Researcher: An isoleucine in a loop of this Rhizobium integrase meets both chains of our antibody Fv. Here are the sequences.

Target, possibly a single domain: MSNPLTWRDDIYRRLAKSGAVDVGAVYPPKAGGRLWRWRIWLTASGTKAEGTSGTEAEAQRRVEERFQQFLTAASLSPSGSD

Starting Fv, heavy chain (HC) and light chain (LC): VH: QVQLQESGPGLVAPSQSLSITCTVSGFSLTDYYVNWVRQPPGKGLEWLGMINSDGTTSYNSALKSRLSISKDNSKSQVFLKMNSLHTDDTARYYCARSIFGGLDYWGQGTTLTVSS VL: DIVLTQSPASLSASVGETVTITCRASGNIDSRLAWYQQKQGKSPQLLVYYASNLADGVPSRFSGSGSGTQYSLKINSLQPDDFGSYYCQHSYKPPFTFGGGTKLEIK

This is the structural model for those sequences.
């Protein structure tokens, strides 16, 4: 399975971490909205670096998916022994 | 499950110092902010300060000169210190975890009475 | 410091009624507002974060709304368990001040 990101609180958002590096975020819906927003700061060429989702869990999965796509495109492996 | 529990001295004389410990479980202090809030008897809630996952702090402007918040990540403990106590500092003191700016889990609070 | 003004300070209502509590900020807080319920003798409990998102386990008869400097908590079809005190709090910039509270009593 892919290298799991860990998540930490940053008051208005949660940050995705790979080890000590912040790589993305999820944001709760603003007042009047229903969609979570997600962003990733490292992504494979030709993939979207942000989007929306119906739930926090789905938004987090989008960040994790994009991070995995980045690792594959960069020919990198998750940390640890796989 | 997420839990926070405050432990403090109960009764302290004026001009002395307060030290309260918040012991947490079910989450890591490297992932969440912890806030301190107090409530005088029969009155509303007053935010005292917070400590970030990286150890940086913010304080209530009126109390800043008397407050210190620190933590020990390995012991899952957050500490509140307040110097130069007044009778007006009599209150129930809470620690609480934040997520998206809301305080989603609170301790049961510990009562401090400042009386000579 | 941003000051939050809650109104009304107290409110009497009957089971089944709908009530609205307001929170006005002295400056823009960009929807970074939370609502709490506190029953007598108990710790506060989070109801709403980021102006309109219900915390886990909070009944859908609670709803938050607003933007800028004006925010509201609406409680539809009051239940006996809803009586107590309500507070707003912002998280826009420290200090993260609370409103003065609203006491909701049974009529």
């Amino acid at each position: 399975m892919s290298n799991p990101l860990t998540w930490r609180d940053d008051i208005y958002r949660r940050l995705a971490k790979s080890g000590a590096v912040d790589v993305g975020a999820v944001y709760p819906p603003k007042a009047g909205g229903r969609l979570w927003r997600w962003r990733i700061w490292l992504t494979a060429s030709g993939t979207k670096a942000e989007g929306t989702s119906g739930t926090e869990a789905e938004a987090q999965r989008r960040v994790e998916e994009r991070f995995q796509q980045f690792l594959t495109a960069a020919s990198l492996s998750p940390s640890g022994s796989d | 499950q997420v839990q926070l529990q405050e432990s403090g001295p109960g009764l302290v004389a004026p001009s002395q110092s307060l030290s309260i410990t918040c012991t947490v479980s079910g989450f890591s202090l490297t992932d969440y902010y912890v806030n301190w809030v107090r409530q005088p008897p029969g009155k509303g809630l007053e935010w005292l300060g917070m400590i970030n996952s990286d150890g940086t702090t913010s304080y209530n402007s009126a109390l800043k000169s008397r407050l210190s918040i620190s933590k020990d990540n390995s012991k899952s403990q957050v500490f509140l210190k307040m110097n130069s106590l007044h009778t007006d500092d009599t209150a129930r003191y809470y620690c609480a975890r934040s997520i998206f700016g809301g305080l989603d889990y609170w301790g049961q609070g510990t009562t401090l009475t400042v009386s000579s | 410091d941003i000051v939050l003004t809650q109104s009304p300070a107290s409110l009497s209502a009957s089971v089944g009624e709908t009530v609205t509590i307001t929170c006005r900020a002295s400056g823009n807080i960009d929807s970074r507002l939370a609502w709490y319920q506190q029953k007598q003798g108990k710790s506060p409990q989070l109801l709403v974060y980021y102006a309109s998102n219900l915390a886990d386990g909070v009944p859908s008869r609670f709803s938050g709304s607003g933007s800028g400097t004006q925010y509201s908590l609406k409680i539809n079809s009051l239940q006996p368990d809803d009586f107590g005190s309500y507070y707003c709090q912002h998280s826009y910039k420290p200090p993260f001040t609370f409103g003065g509270g609203t006491k909701l009593e049974i009529k």

Modeller: That is target I11, numbering sequentially along each chain. The structures are computed, as is every judgement of whether binding goes up, down or nowhere; nothing is measured.

Researcher: Does binding rise with HC G101S?

Modeller: No, it is predicted to fall. Glycine and serine at this CDR-H3 position make the same backbone hydrogen bond with target I11, so the contacts don't explain the drop. The starting design remains the incumbent.

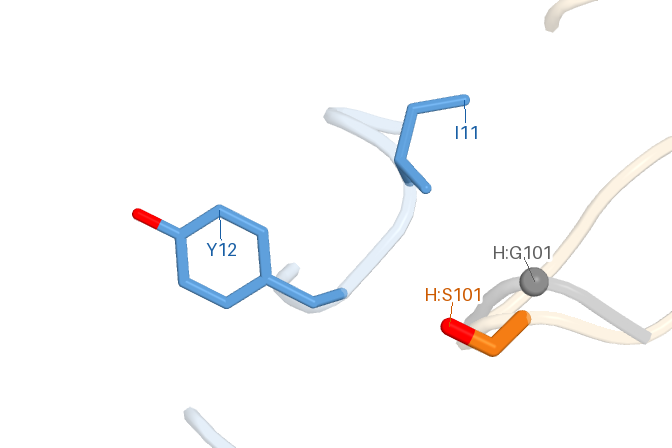
HC G101S near target I11 and Y12, with the old side chain gray, the new one orange and target residues blue. Only one of the repeated predictions is pictured each time, with dashes for its possible hydrogen bonds; the description keeps to bonds found in a majority of the models.

Researcher: Where does HC Y32S with LC S91R stand against the incumbent?

Modeller: Far behind, as predicted. HC Y32, in CDR-H1, lies against target R14, while LC S91, in CDR-L3, just brushes target I11. The candidate has no reliable pose, so losing the ring and adding a bulky cation are both only suspects.

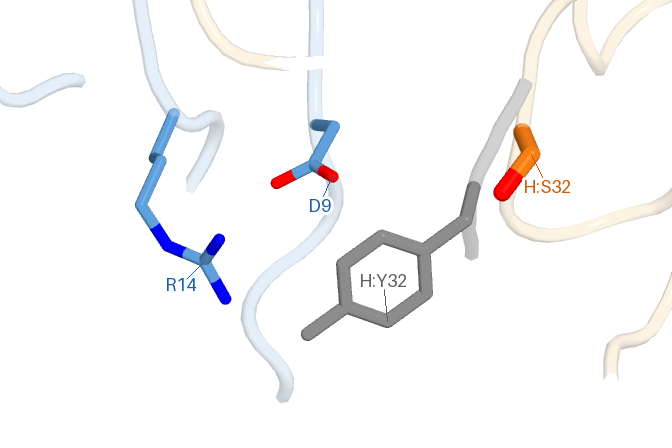
HC Y32S with target D9 and R14.

Researcher: Explain what LC Y50E with LC S52T does.

Modeller: It severely impairs predicted binding. In CDR-L2, Y50 rests on target P28 and S52 skims target K30, A31 and G32. Glutamate is a poor replacement for a ring against proline, but without a trustworthy pose that is conjecture.

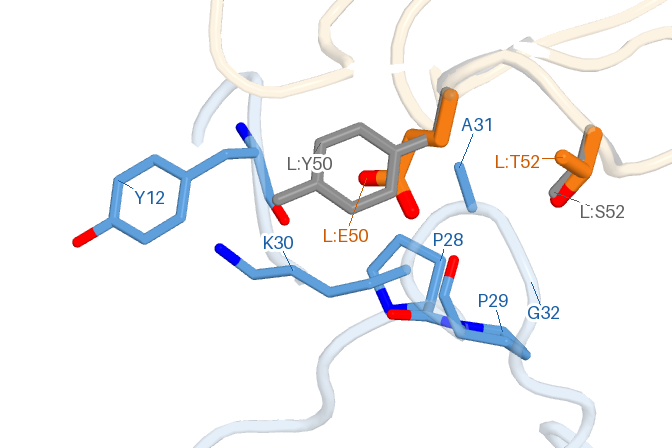
LC Y50E and S52T laid onto the earlier pose, with target Y12 and P28 through G32.

Researcher: What do LC Y49W and LC S91R together do to affinity?

Modeller: They reduce it sharply in the prediction. Framework residue LC Y49 grazes target P28 and W36. Both substitutions add bulk, which may crowd the interface, though this candidate cannot be placed with confidence either.

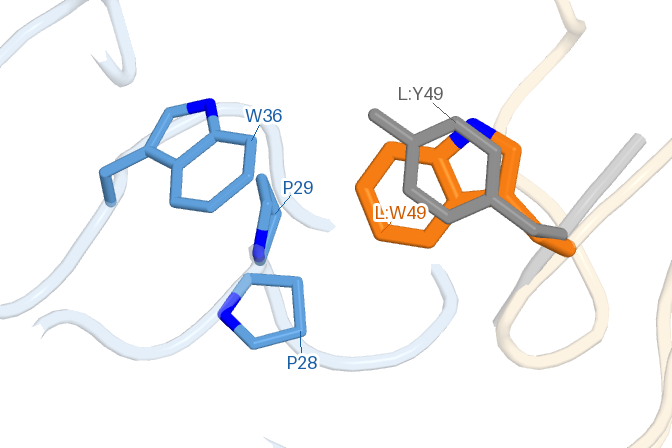
LC Y49W with target P28, P29 and W36.

Researcher: Does binding rise after HC I99K?

Modeller: Yes, it is computed to rise. Isoleucine in CDR-H3 lies against target R14. Lysine keeps that contact and adds a salt bridge to target E56, on a helix. Its long chain apparently supplies both packing and a complementary charge. This becomes the incumbent.

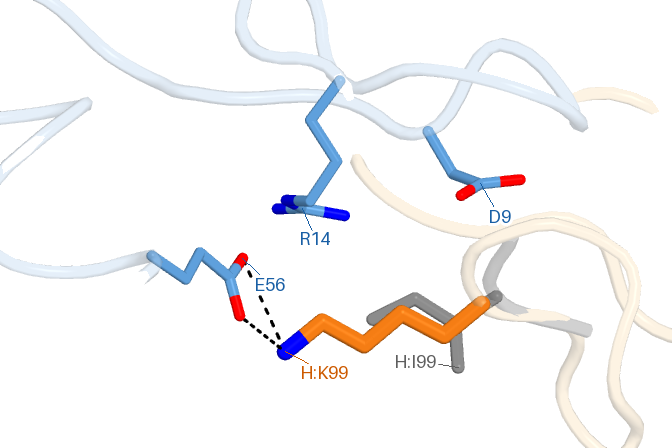
HC I99K with target D9, R14 and E56.

Researcher: Where does HC S53T with HC S98L stand?

Modeller: Ahead in predicted binding, and both carry forward. In CDR-H2, serine 53 brushes target R8, and threonine brushes D9 too. In CDR-H3, serine 98 hardly reaches target D9, whereas leucine settles against target I11. That hydrophobic pairing is a plausible cause, but neither substitution appears alone.

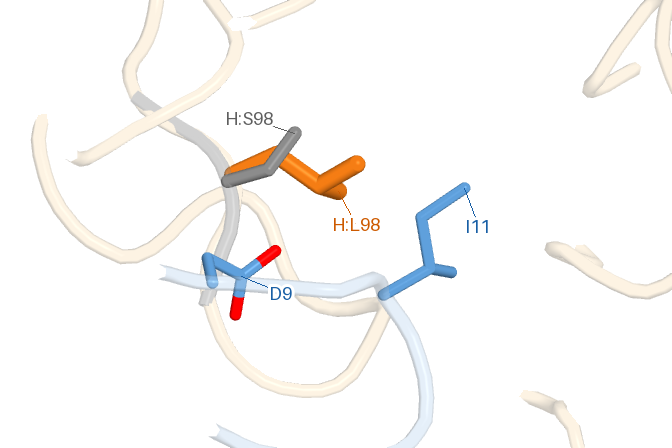
HC S98L with target D9 and I11.

Researcher: Explain the effect of HC K99D with LC S91P.

Modeller: Modelled binding is badly impaired, and no dependable pose emerges. Aspartate cannot keep lysine's salt bridge and could repel target E56. Proline might also distort CDR-L3 beside target I11, so the blame cannot be divided.

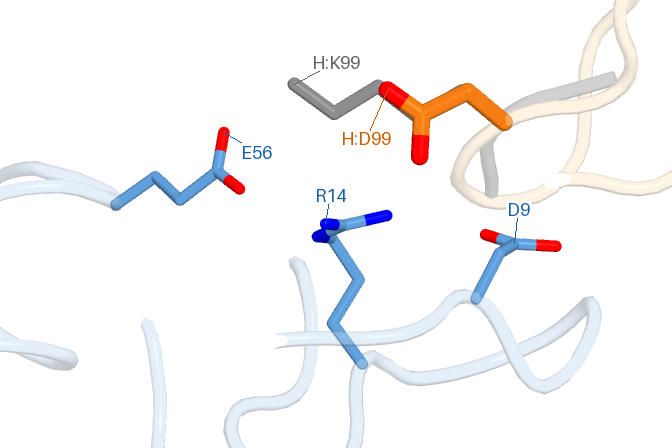
HC K99D laid onto the earlier pose, with target D9, R14 and E56.

Researcher: What does HC F100K with LC Y49L do to affinity?

Modeller: It greatly reduces expected affinity. HC F100, in CDR-H3, nestles among target R13, R14, P28, W36 and E56, and its backbone bonds to D9 and I11. Lysine keeps only the D9 bond and W36 packing, and forms a salt bridge to E56 while HC K99 loses its own. LC L49 makes no lasting contact, and LC N53 loses its hydrogen bond to the target P29 backbone. New HC contacts with target R8, D9 and D10 don't compensate. I infer that a broad ring suits this spot better than a second cation.

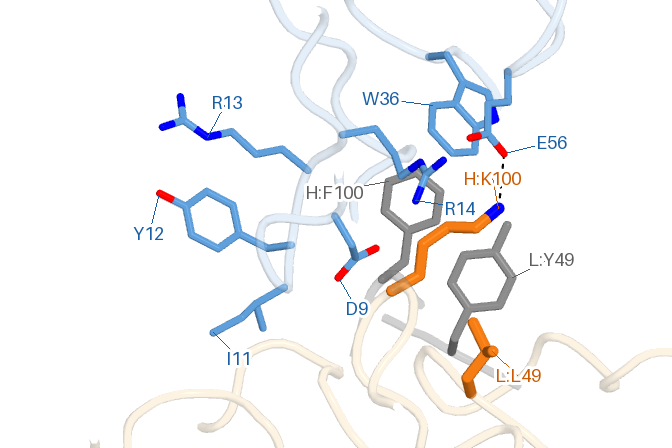
HC F100K and LC Y49L with target D9, I11, Y12, R13, R14, W36 and E56.

Researcher: Does binding rise with HC Y33K and LC R32V?

Modeller: No, the prediction has it falling. HC Y33, in CDR-H1, covers target D9 and I11; lysine keeps only I11, with no salt bridge to the aspartate. In CDR-L1, R32 leans on target Y12, while valine merely grazes target I11. HC D31 gains target W7, but LC F96 loses target I11. Thinner packing around that loop may be the cost.

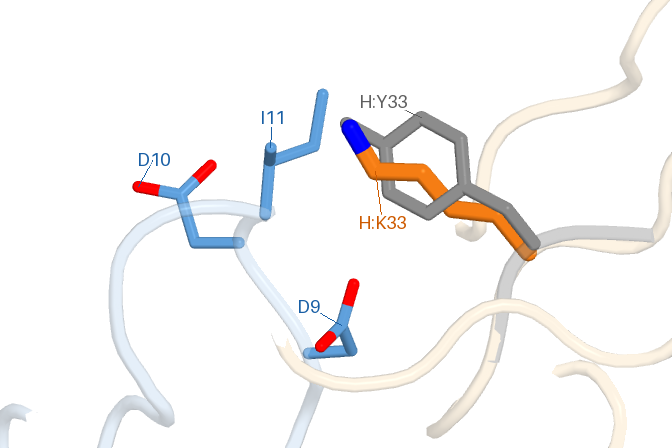
HC Y33K with target D9, D10 and I11.

Researcher: How does HC Y33M with LC Y50H compare with the incumbent?

Modeller: About level in computed binding, so the incumbent stays. Methionine keeps target I11 and trades D9 for D10. LC Y50 spans target P28, P29 and K30 in the incumbent, and histidine retains just P28. A flexible hydrophobe and a smaller ring seem to preserve enough packing.

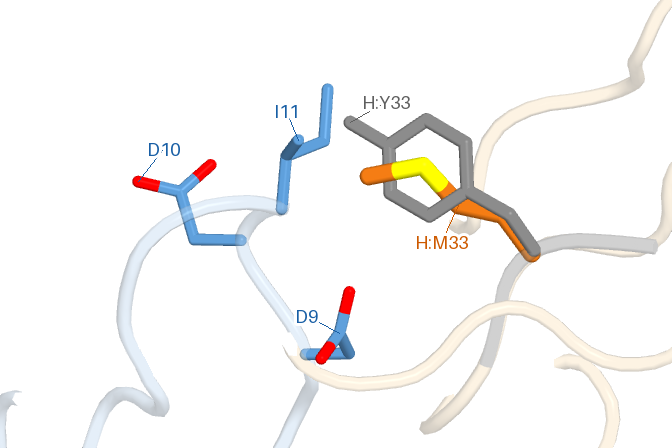
HC Y33M with target D9, D10 and I11.

Researcher: Explain what HC D31N does.

Modeller: It leaves predicted binding essentially unchanged. This CDR-H1 aspartate forms a salt bridge with target K17. Asparagine gives that up, lies against target R8 and keeps the backbone hydrogen bond to target D9. The charge looks dispensable, but the incumbent keeps it.

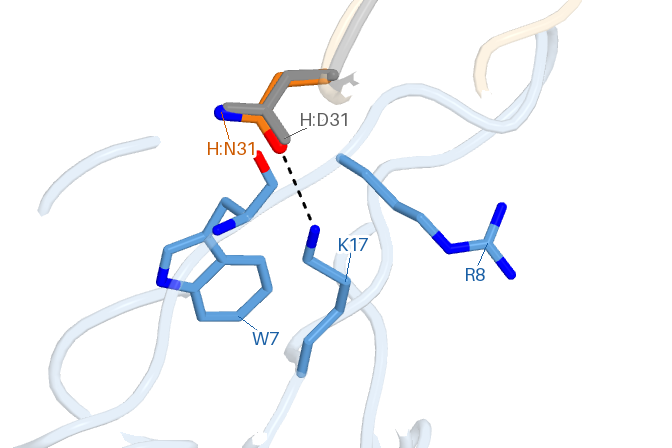
HC D31N with target W7, R8 and K17.

Researcher: What does HC Y33N with LC S91R do to affinity?

Modeller: It reduces modelled affinity. Asparagine gives up tyrosine's packing on target D9 and I11, only brushing the latter. Arginine grazes target Y12, where serine grazed I11. HC F100 and LC Y50 gain target Y12 and HC D31 gains target R8, but LC Y50 loses target P28 and LC F96 loses target I11. Every candidate carrying LC S91R has fallen behind, which suggests the arginine fits poorly, although it always has a partner substitution.

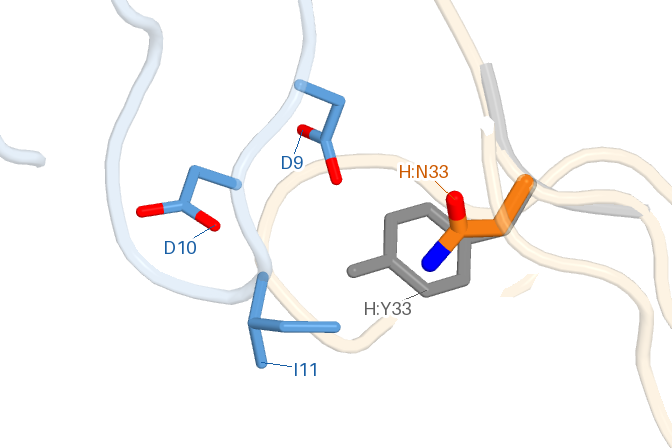
HC Y33N with target D9, D10 and I11.

Researcher: Does binding rise after HC G101F with LC Y50T?

Modeller: No, it is predicted to fall steeply. Phenylalanine presses on target I11 and Y12, but glycine's backbone bond to I11 disappears. Threonine only skims target P29 and A31, abandoning tyrosine's packing on P28 through K30. HC F100 also loses its bond to target D9, and LC R32 its contact with target Y12. The new ring may pry the loops apart, or the missing ring may matter more.

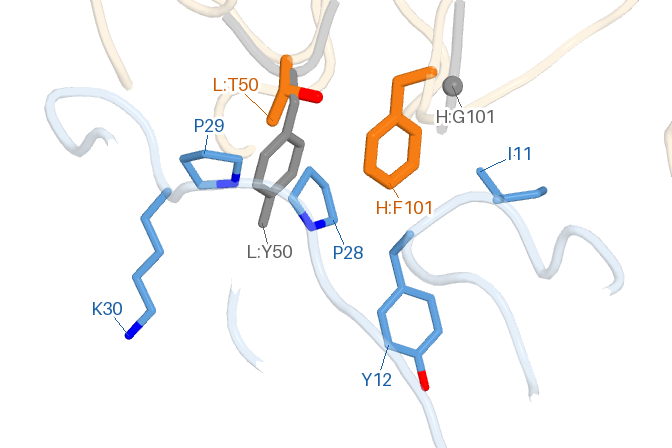
LC Y50T and HC G101F with target I11, Y12, P28, P29 and K30.

Researcher: Where does HC Y33N with LC R32N stand?

Modeller: Ahead, by the prediction, and it becomes the incumbent. HC N33 gives up tyrosine's contact with target I11 but packs against target D9 and hydrogen-bonds to it, as suits an amide beside an aspartate. LC N32 only brushes target Y12, where arginine packed. HC K99 regains contact with target R14, while HC F100 loses its bond to target D9. Since HC Y33N falls behind alongside LC S91R, where it makes no such hydrogen bond, its value seems to depend on its surroundings. The credit belongs to the pair.

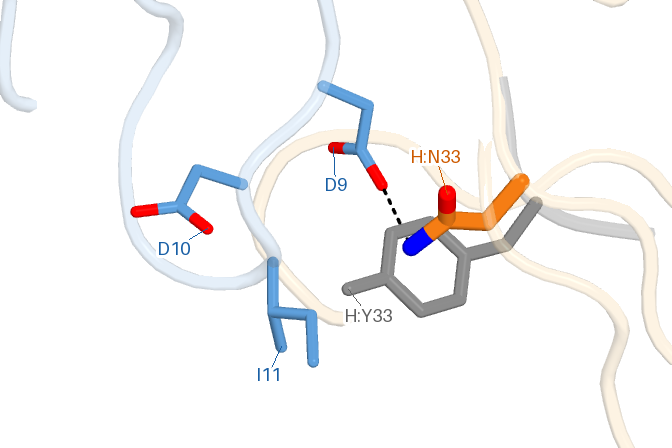
HC Y33N with target D9, D10 and I11.

Researcher: Explain the effect of HC D31N with HC G101S.

Modeller: Expected binding is about unchanged, so neither is kept. HC N31 retains the backbone bond to target D9 and gains W7, but loses aspartate's K17 salt bridge and R14 backbone bond. HC S101 still bonds to target I11. HC F100 gains target V26 and LC Y50 gains target Y12, while LC F96 loses target I11. The earlier penalty for serine may therefore depend on context.

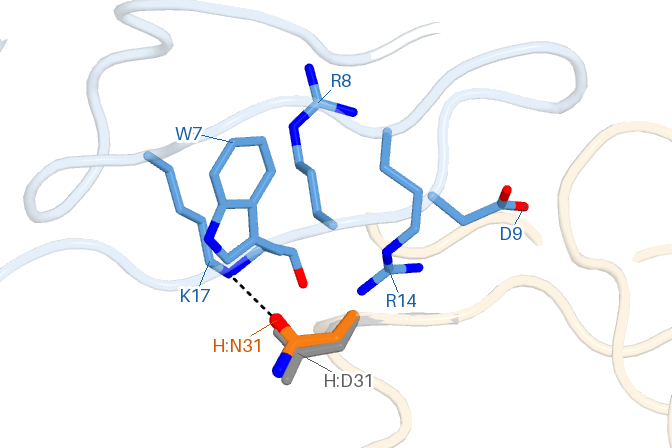
HC D31N with target W7, R8, D9, R14 and K17.

Researcher: Which design is best overall?

Modeller: The one carrying HC Y33N, S53T, S98L and I99K with LC R32N. Its predicted binding is far better than the start's, and its modelled interface is confident.

Final Fv: VH: QVQLQESGPGLVAPSQSLSITCTVSGFSLTDYNVNWVRQPPGKGLEWLGMINTDGTTSYNSALKSRLSISKDNSKSQVFLKMNSLHTDDTARYYCARLKFGGLDYWGQGTTLTVSS VL: DIVLTQSPASLSASVGETVTITCRASGNIDSNLAWYQQKQGKSPQLLVYYASNLADGVPSRFSGSGSGTQYSLKINSLQPDDFGSYYCQHSYKPPFTFGGGTKLEIK

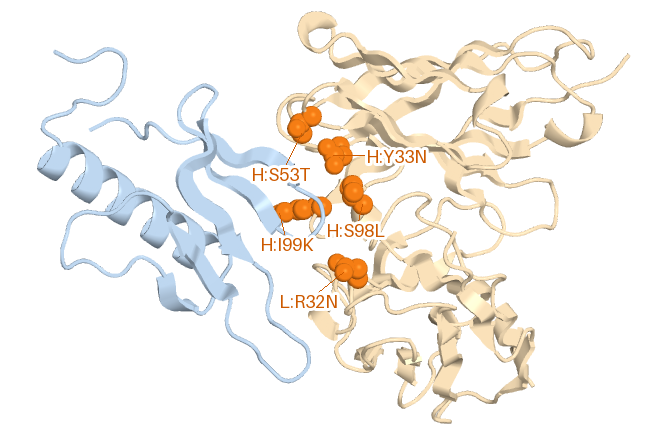
The whole final complex, with the target pale blue, the binder pale orange and side chains that differ from the start as orange spheres.

Researcher: What does this target want from a binder?

Modeller: The predictions favor a CDR-H3 with leucine at HC 98 against target I11, lysine at HC 99 reaching target E56, and phenylalanine at HC 100 among target R13, R14, P28 and W36. HC 101 is best kept small, preferably glycine, with its backbone bonded to target I11.

Around that core, they favor rings at HC 32 on target R14, LC 50 on target P28 and LC 96 on target I11, with LC N53 bonding to the target P29 backbone. Asparagine at HC 33 suits target D9 when accompanied by LC N32, and HC 31 accepts aspartate or asparagine.

They disfavor an acid at HC 99, lysine at HC 100, bulk at HC 101, losing the ring at HC 32 or LC 50, and arginine or proline at LC 91. Those warnings all come from paired substitutions, so each is tentative on its own.